The target is an HNH nuclease domain-containing protein from bacteria, or possibly one domain of it.

Target sequence: MAVYNTSSDSANTAIRAFLTKVGEYYWGKSFNTGSGNSKKIFEQIKNEVFGSKCAYCGIQSNKLQIEHLIMFNRAQYGLHHPGNVVPACQSCNKRRRDNSSNYLNWEEHLEQICRENDDLNSFFERKKRIQTHMQKGKFRYPELNEAEQHAIRVIANSLYENIKTENDKALKMYQELDSAFVKKITR

The site is helical, combining a stretch near the N-terminus with a long stretch near the C-terminus. We start from a 66-residue minibinder with three helices, and every swap is made in this binder.

Starting binder: SEEQKELLAKLIRKSMRKARKQNRKIAKEYIKAGLPKKLVKDWTEEALDAAERYPLDDGYLAAVLA

Co-folded model of the target and the binder:
Amino acid sequence: MAVYNTSSDSANTAIRAFLTKVGEYYWGKSFNTGSGNSKKIFEQIKNEVFGSKCAYCGIQSNKLQIEHLIMFNRAQYGLHHPGNVVPACQSCNKRRRDNSSNYLNWEEHLEQICRENDDLNSFFERKKRIQTHMQKGKFRYPELNEAEQHAIRVIANSLYENIKTENDKALKMYQELDSAFVKKITR
Amino acid sequence: SEEQKELLAKLIRKSMRKARKQNRKIAKEYIKAGLPKKLVKDWTEEALDAAERYPLDDGYLAAVLA
Repeated sequence: MAVYNTSSDSANTAIRAFLTKVGEYYWGKSFNTGSGNSKKIFEQIKNEVFGSKCAYCGIQSNKLQIEHLIMFNRAQYGLHHPGNVVPACQSCNKRRRDNSSNYLNWEEHLEQICRENDDLNSFFERKKRIQTHMQKGKFRYPELNEAEQHAIRVIANSLYENIKTENDKALKMYQELDSAFVKKITR
Repeated sequence: SEEQKELLAKLIRKSMRKARKQNRKIAKEYIKAGLPKKLVKDWTEEALDAAERYPLDDGYLAAVLA
């Protein structure tokens, strides 16, 4: 593990842990897709809601990955919640970007994938399936009010900035105390 | 070396205490505004714990110091 952005990686770890715990709060129980009973929830979504097909391109596969519809990061604050996850193949799990290198939202991403595959006729059906999964049924994503959304953004941003700032200071102090290792710690 | 790992770990723990203090202030404001305590306080602490453990992992420290 070559980690020259240690402070950013630590801060992003905090963001993901926070968004996971908020998602579990609204879900009402644990949602760890990597293990245990929570892994079965993603299998249900994959098999029962999406027919073991990629939510974006429709390819049938047994190697579908977890894709967060509202991105699970410090830019979009998507929660780790069953209503925010769909199965996607490896190619479609790479969120497409606009001309300014900003990530597309999931609907724009879906449309672009359908264009890439010359399959725009499928766009409406796949959009409806994803929307229904997010908005209705037992996996429904929570409808957050303005205060909840604001609090999540402020807390997540505060976690990121405070952790990154303080760990940058620790790394800089370490580097000053041990100049022999500067090239191994920094980029 | 073990001395280098210990020094870096000590500095990280010290800096994380300051980050915790700063984030606790923000959490208090949102709890006063009526948000659930677990959402704004307890899970903020879990996130800070995760961020602190990440750079203190022995494999990570060895990679940084190598």

All structures and binding outcomes here come from computation, with nothing measured.

## Mutant 1: L7V and L11S

L7V with L11S gives a predicted loss. Both leucines lie in binder helix 1, L7 against target Y174 and L177, and L11 against A170, M173 and Y174. The mutant has no reliable pose, perhaps because shorter side chains leave this hydrophobic patch poorly covered.

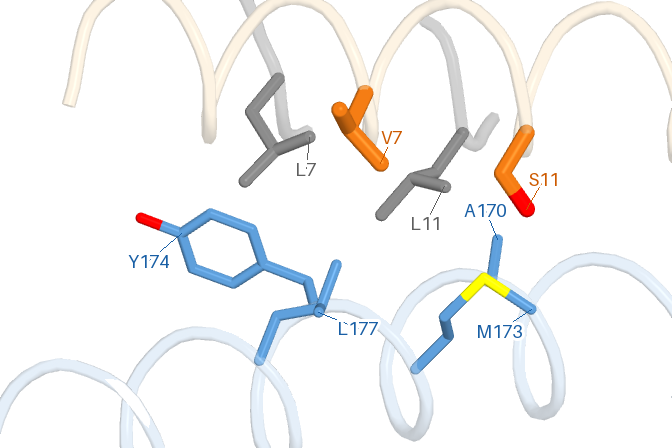
L7V and L11S near target A170, M173, Y174 and L177, with old side chains gray, new ones orange and target residues blue. Only one of the repeated predictions is pictured each time, with dashes for its possible hydrogen bonds; some don't hold up in repeat predictions, and the text doesn't count them.

## Mutant 2: K18R and A19E

With K18R and A19E, predicted binding is reduced. In helix 1, K18 meets target E166, while A19 rests against N162 and I163. The mutant cannot be placed with certainty. Arginine keeps the positive charge, so a bulkier, charged residue at 19 is the likelier culprit.

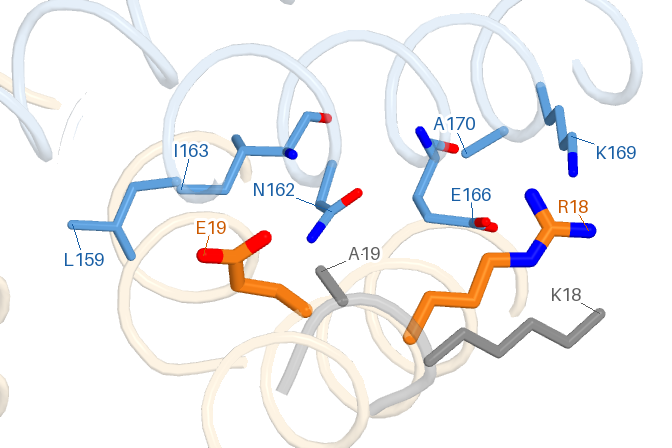
A19E and K18R, laid onto the earlier pose, near target N162, I163 and E166.

## Mutant 3: N23M

For N23M, the predicted effect is positive. This helix 1 asparagine hydrogen-bonds to target S158, N162 and the backbone of L159. Methionine gives up those bonds but lies against the same residues, suggesting that nonpolar packing is worth more here. We carry it forward.

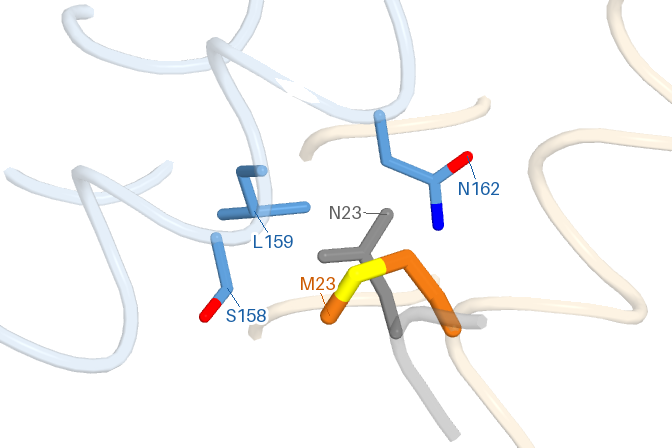
N23M beside target S158, L159 and N162.

## Mutant 4: Q4M and S15A

Q4M with S15A is favored by the calculation. Early in helix 1, methionine trades a hydrogen bond to target D178 for packing against Y174 and D178. Alanine at 15 drops a hydrogen bond to target N167 but stays against E166 and N167. Added hydrophobic contact or alanine's preference for helices could explain the gain. Both join the best design so far.

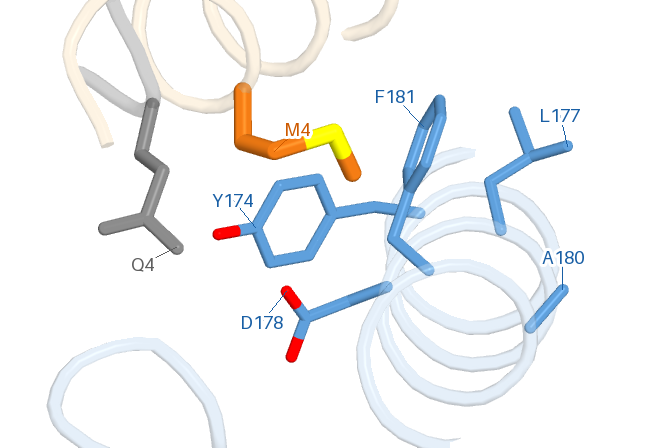
Q4M near target Y174, L177, D178 and F181.

## Mutant 5: A63W

A63W leaves predicted binding essentially unchanged. In helix 3, alanine has no lasting target contact. Tryptophan reaches target A2, and binder Y60 gains a hydrogen bond to T6, but these peripheral contacts apparently add little. We keep alanine.

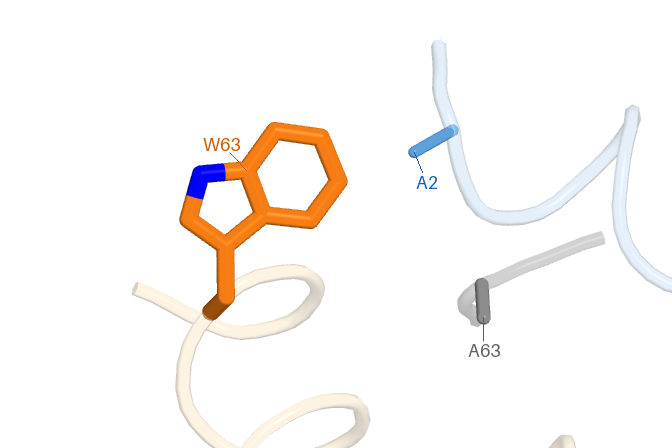
A63W beside target A2, with the old binder laid onto the new pose.

## Mutant 6: I12T and E46K

I12T and E46K bring a large predicted loss. I12, in helix 1, only grazes target N167 and A170, whereas E46, in helix 2, forms a salt bridge with target K21. No dependable pose emerges. Lysine facing lysine could repel, though the threonine may also contribute.

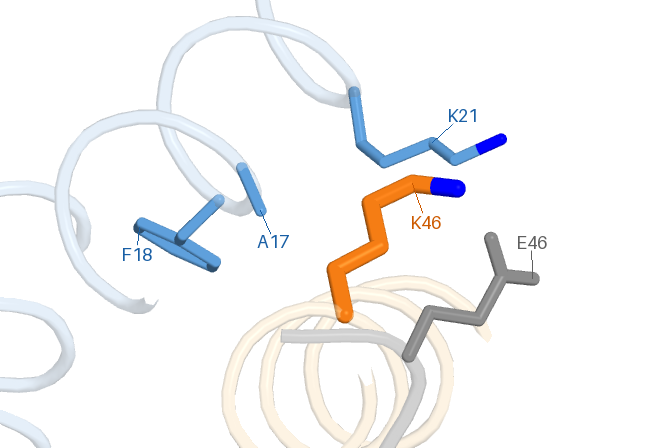
E46K, laid onto the earlier pose, near target A17, F18 and K21.

## Mutant 7: A15E

A15E is disfavored by the calculation. Where alanine sits against target E166 and N167, glutamate extends to K169, A170 and M173, but brings its negative charge close to E166. Binder T44 also loses contact with target L159. Repulsion plausibly outweighs the extra reach.

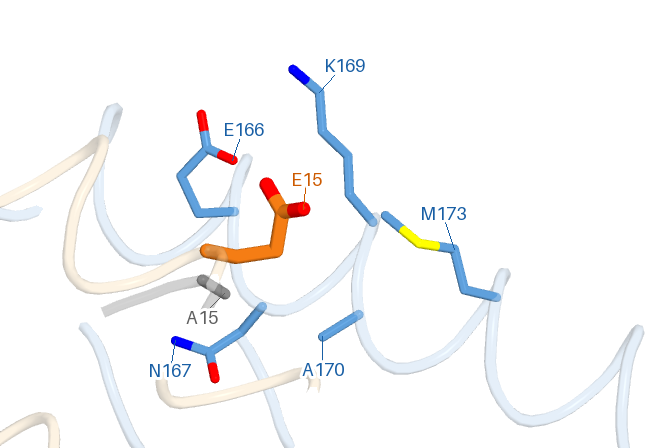
A15E among target E166, N167, K169, A170 and M173.

## Mutant 8: L11N and I26V

For L11N with I26V, the predicted effect is strongly negative, and the pose is uncertain. Both sit in helix 1, but I26 merely brushes target S158 and N162. Losing leucine's packing against target A170, M173 and Y174 seems the more probable cause.

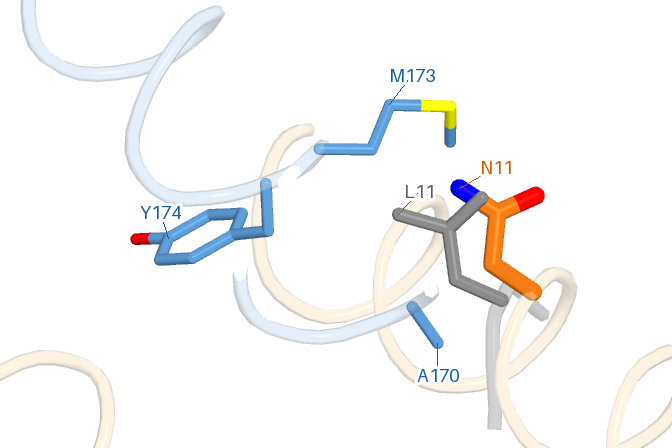
L11N near target A170, M173 and Y174.

## Mutant 9: A19I

A19I reduces predicted binding. Isoleucine meets target N162 and I163, as alanine does, but the binder shifts. Its Y30 gains a hydrogen bond to target H150 and its L35 moves from A151 to A147, while its M16 and L39 lose I163 and F18, respectively. There appears to be little spare room at 19.

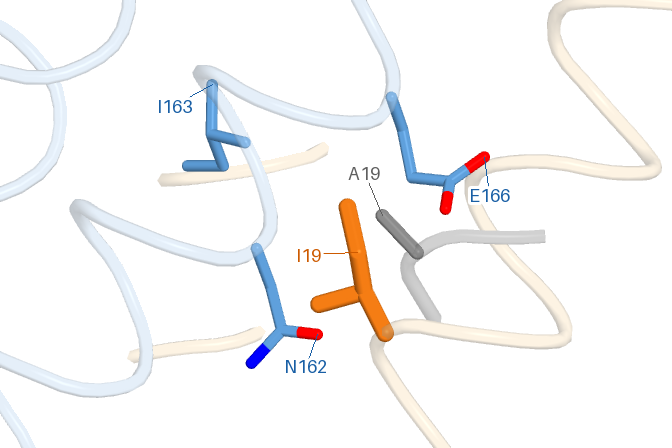
A19I beside target N162, I163 and E166.

## Mutant 10: L11E

L11E produces a large predicted loss. Glutamate loses target Y174 and only skims A170 and M173; a hydrogen bond gained between binder Y60 and target T6 does not compensate. This single swap isolates position 11, and suggests that its patch needs a hydrophobic partner.

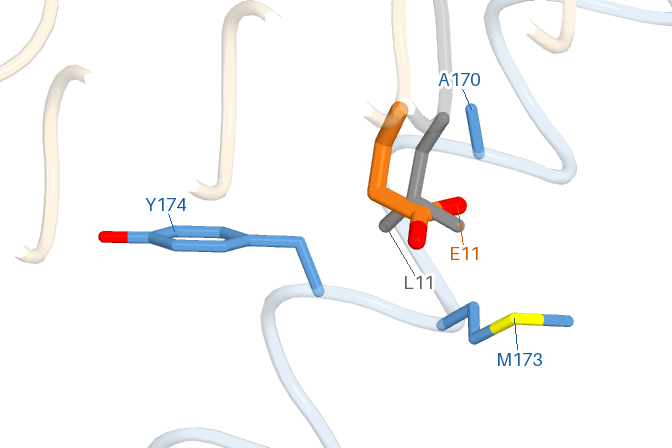
L11E near target A170, M173 and Y174.

## Mutant 11: Y30F and W43H

With Y30F and W43H, predicted binding is greatly improved. In helix 1, phenylalanine lacks tyrosine's hydrogen bond to target S158, but keeps V154 and I155 and adds H150 and A151. In helix 2, histidine retains target F18, K21 and Y25 while releasing V22.

Elsewhere, binder M23 reaches target I155, binder L35 moves from A151 to A147 and E148, and binder L39 leaves F18. The smaller side chains may let the helices settle better, although neither swap can be credited alone. This becomes the best design so far.

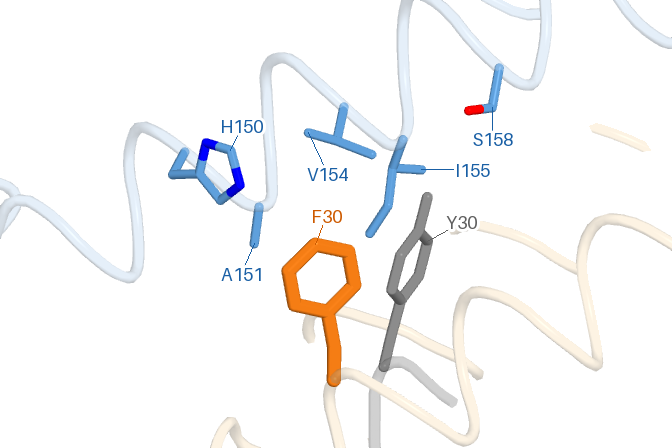
Y30F among target H150, A151, V154, I155 and S158.

## Mutant 12: Q22K and A47L

Q22K with A47L is strongly disfavored by the calculation. Q22, in helix 1, touches target N162, and A47, in helix 2, nestles against A14, F18 and L159. No convincing complex results. Leucine may overfill that space, but lysine's share is unknown.

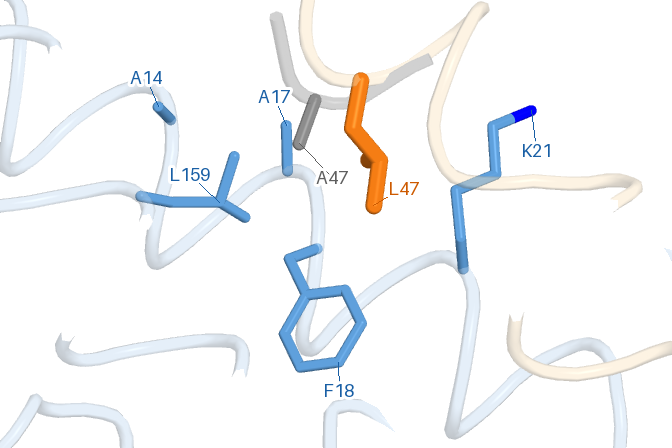
A47L near target A14, F18 and L159.

## Mutant 13: L11Y and E46R

L11Y and E46R sharply reduce predicted binding, leaving the pose unresolved. Tyrosine may fit leucine's place against target A170, M173 and Y174 poorly, so a large, mostly nonpolar side chain might not suffice. Arginine also puts a positive charge where glutamate meets target K21.

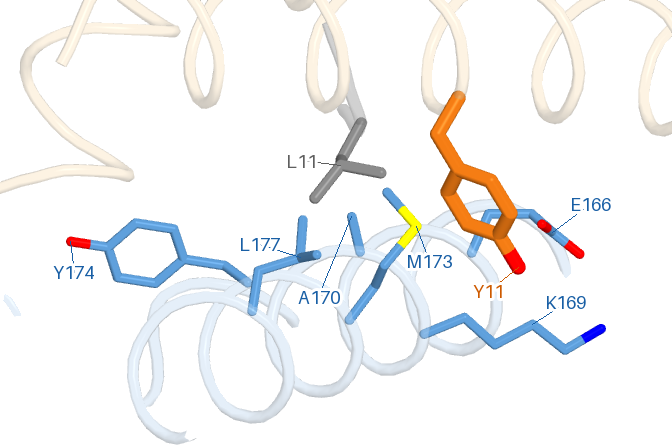
L11Y near target A170, M173 and Y174.

## Mutant 14: M16H

The predicted effect of M16H is about neutral. In helix 1, methionine's packing against target I163 gives way to a hydrogen bond from histidine to N167. The exchange seems roughly even, and methionine stays.

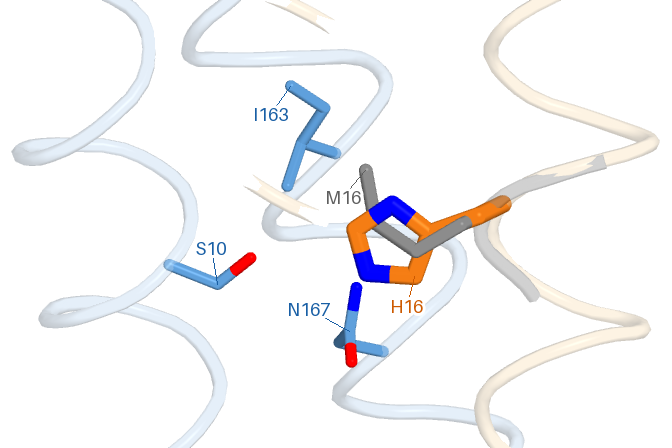
M16H near target S10, I163 and N167.

## Mutant 15: K18E and Q22Y

K18E with Q22Y gives a large predicted loss and no trustworthy pose. Glutamate replaces the lysine beside target E166, which could cause repulsion. Tyrosine adds bulk where glutamine meets target N162, and we cannot separate the two effects.

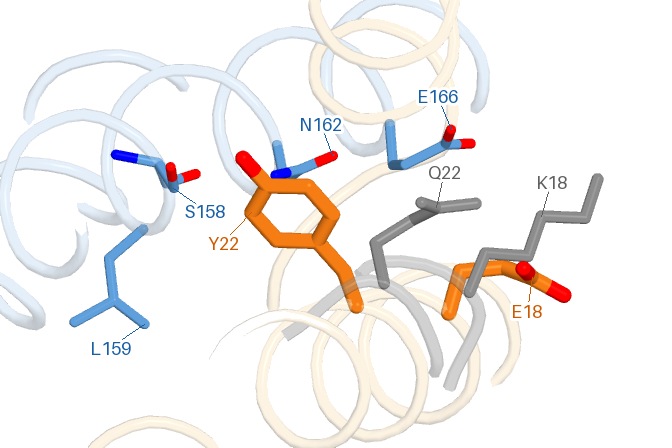
Q22Y and K18E, laid onto the earlier pose, near target N162 and E166.

## Mutant 16: A19L and Y60L

Predicted binding falls steeply with A19L and Y60L, and the binder's placement is unclear. Leucine at 19 may crowd target N162 and I163, in keeping with the other enlargements there. In helix 3, leucine cannot make Y60's hydrogen bond to target T6.

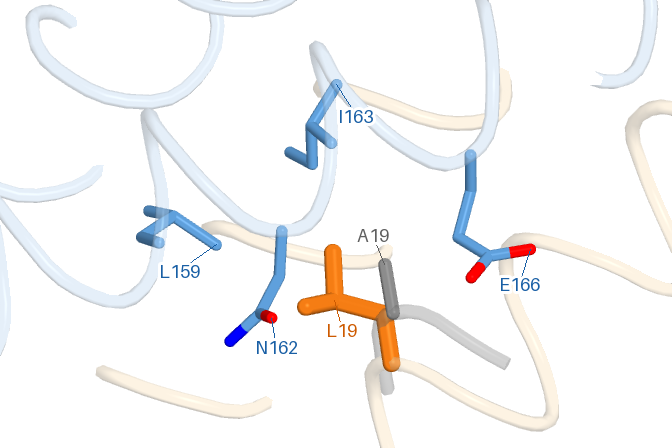
A19L near target L159, N162, I163 and E166.

## Mutant 17: E46W and A51S

For E46W with A51S, the predicted loss is large. In helix 2, tryptophan removes the negative charge beside target K21, while serine puts a hydroxyl where alanine meets target A14. Either could hurt, and without a reliable pose the contacts cannot say which.

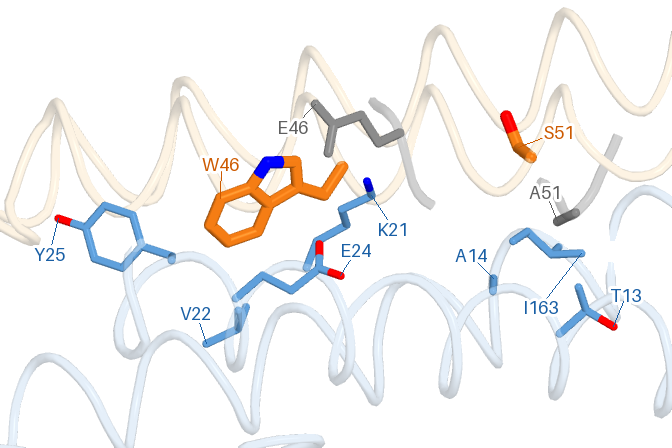
E46W and A51S, laid onto the earlier pose, near target A14, K21 and Y25.

## What the predictions favor

The best design overall is mutant 11, which carries Q4M, S15A, N23M, Y30F and W43H. Its predicted binding is much improved over the start, with a well-defined modelled interface.

Final binder: SEEMKELLAKLIRKAMRKARKQMRKIAKEFIKAGLPKKLVKDHTEEALDAAERYPLDDGYLAAVLA

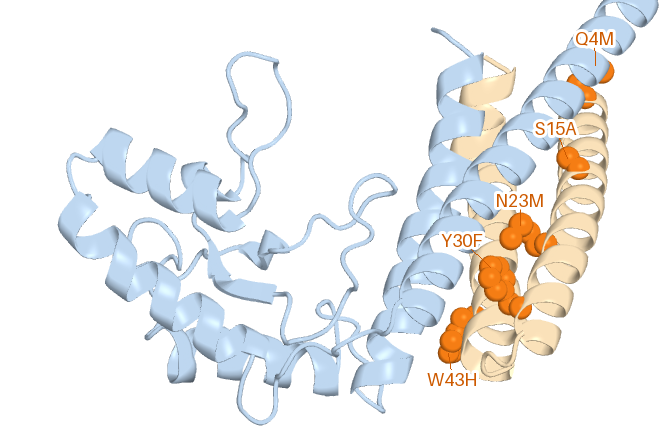
The final complex, with the target pale blue, the binder pale orange and side chains that differ from the start as orange spheres.

The predictions favor hydrophobic side chains along binder helix 1. M4, L7, L8 and L11 surround target Y174, with the clearest evidence for leucine at 11. Further along, M23 and F30 cover the target between H150 and L159. In helix 2, H43, favored together with F30, meets target F18, K21 and Y25.

Where the helices approach closely, the calculation prefers alanine, at binder positions 15 and 19 and perhaps 47 and 51. It also appears to favor binder K18 beside target E166 and binder E46 beside target K21, although that evidence comes only from paired swaps.

The predictions argue against polar or charged replacements at 11, bulk at 19, and like charges facing target E166 or K21. They give little reason to preserve every hydrogen bond, since each improved mutant gives up hydrogen bonding while keeping or extending its packing.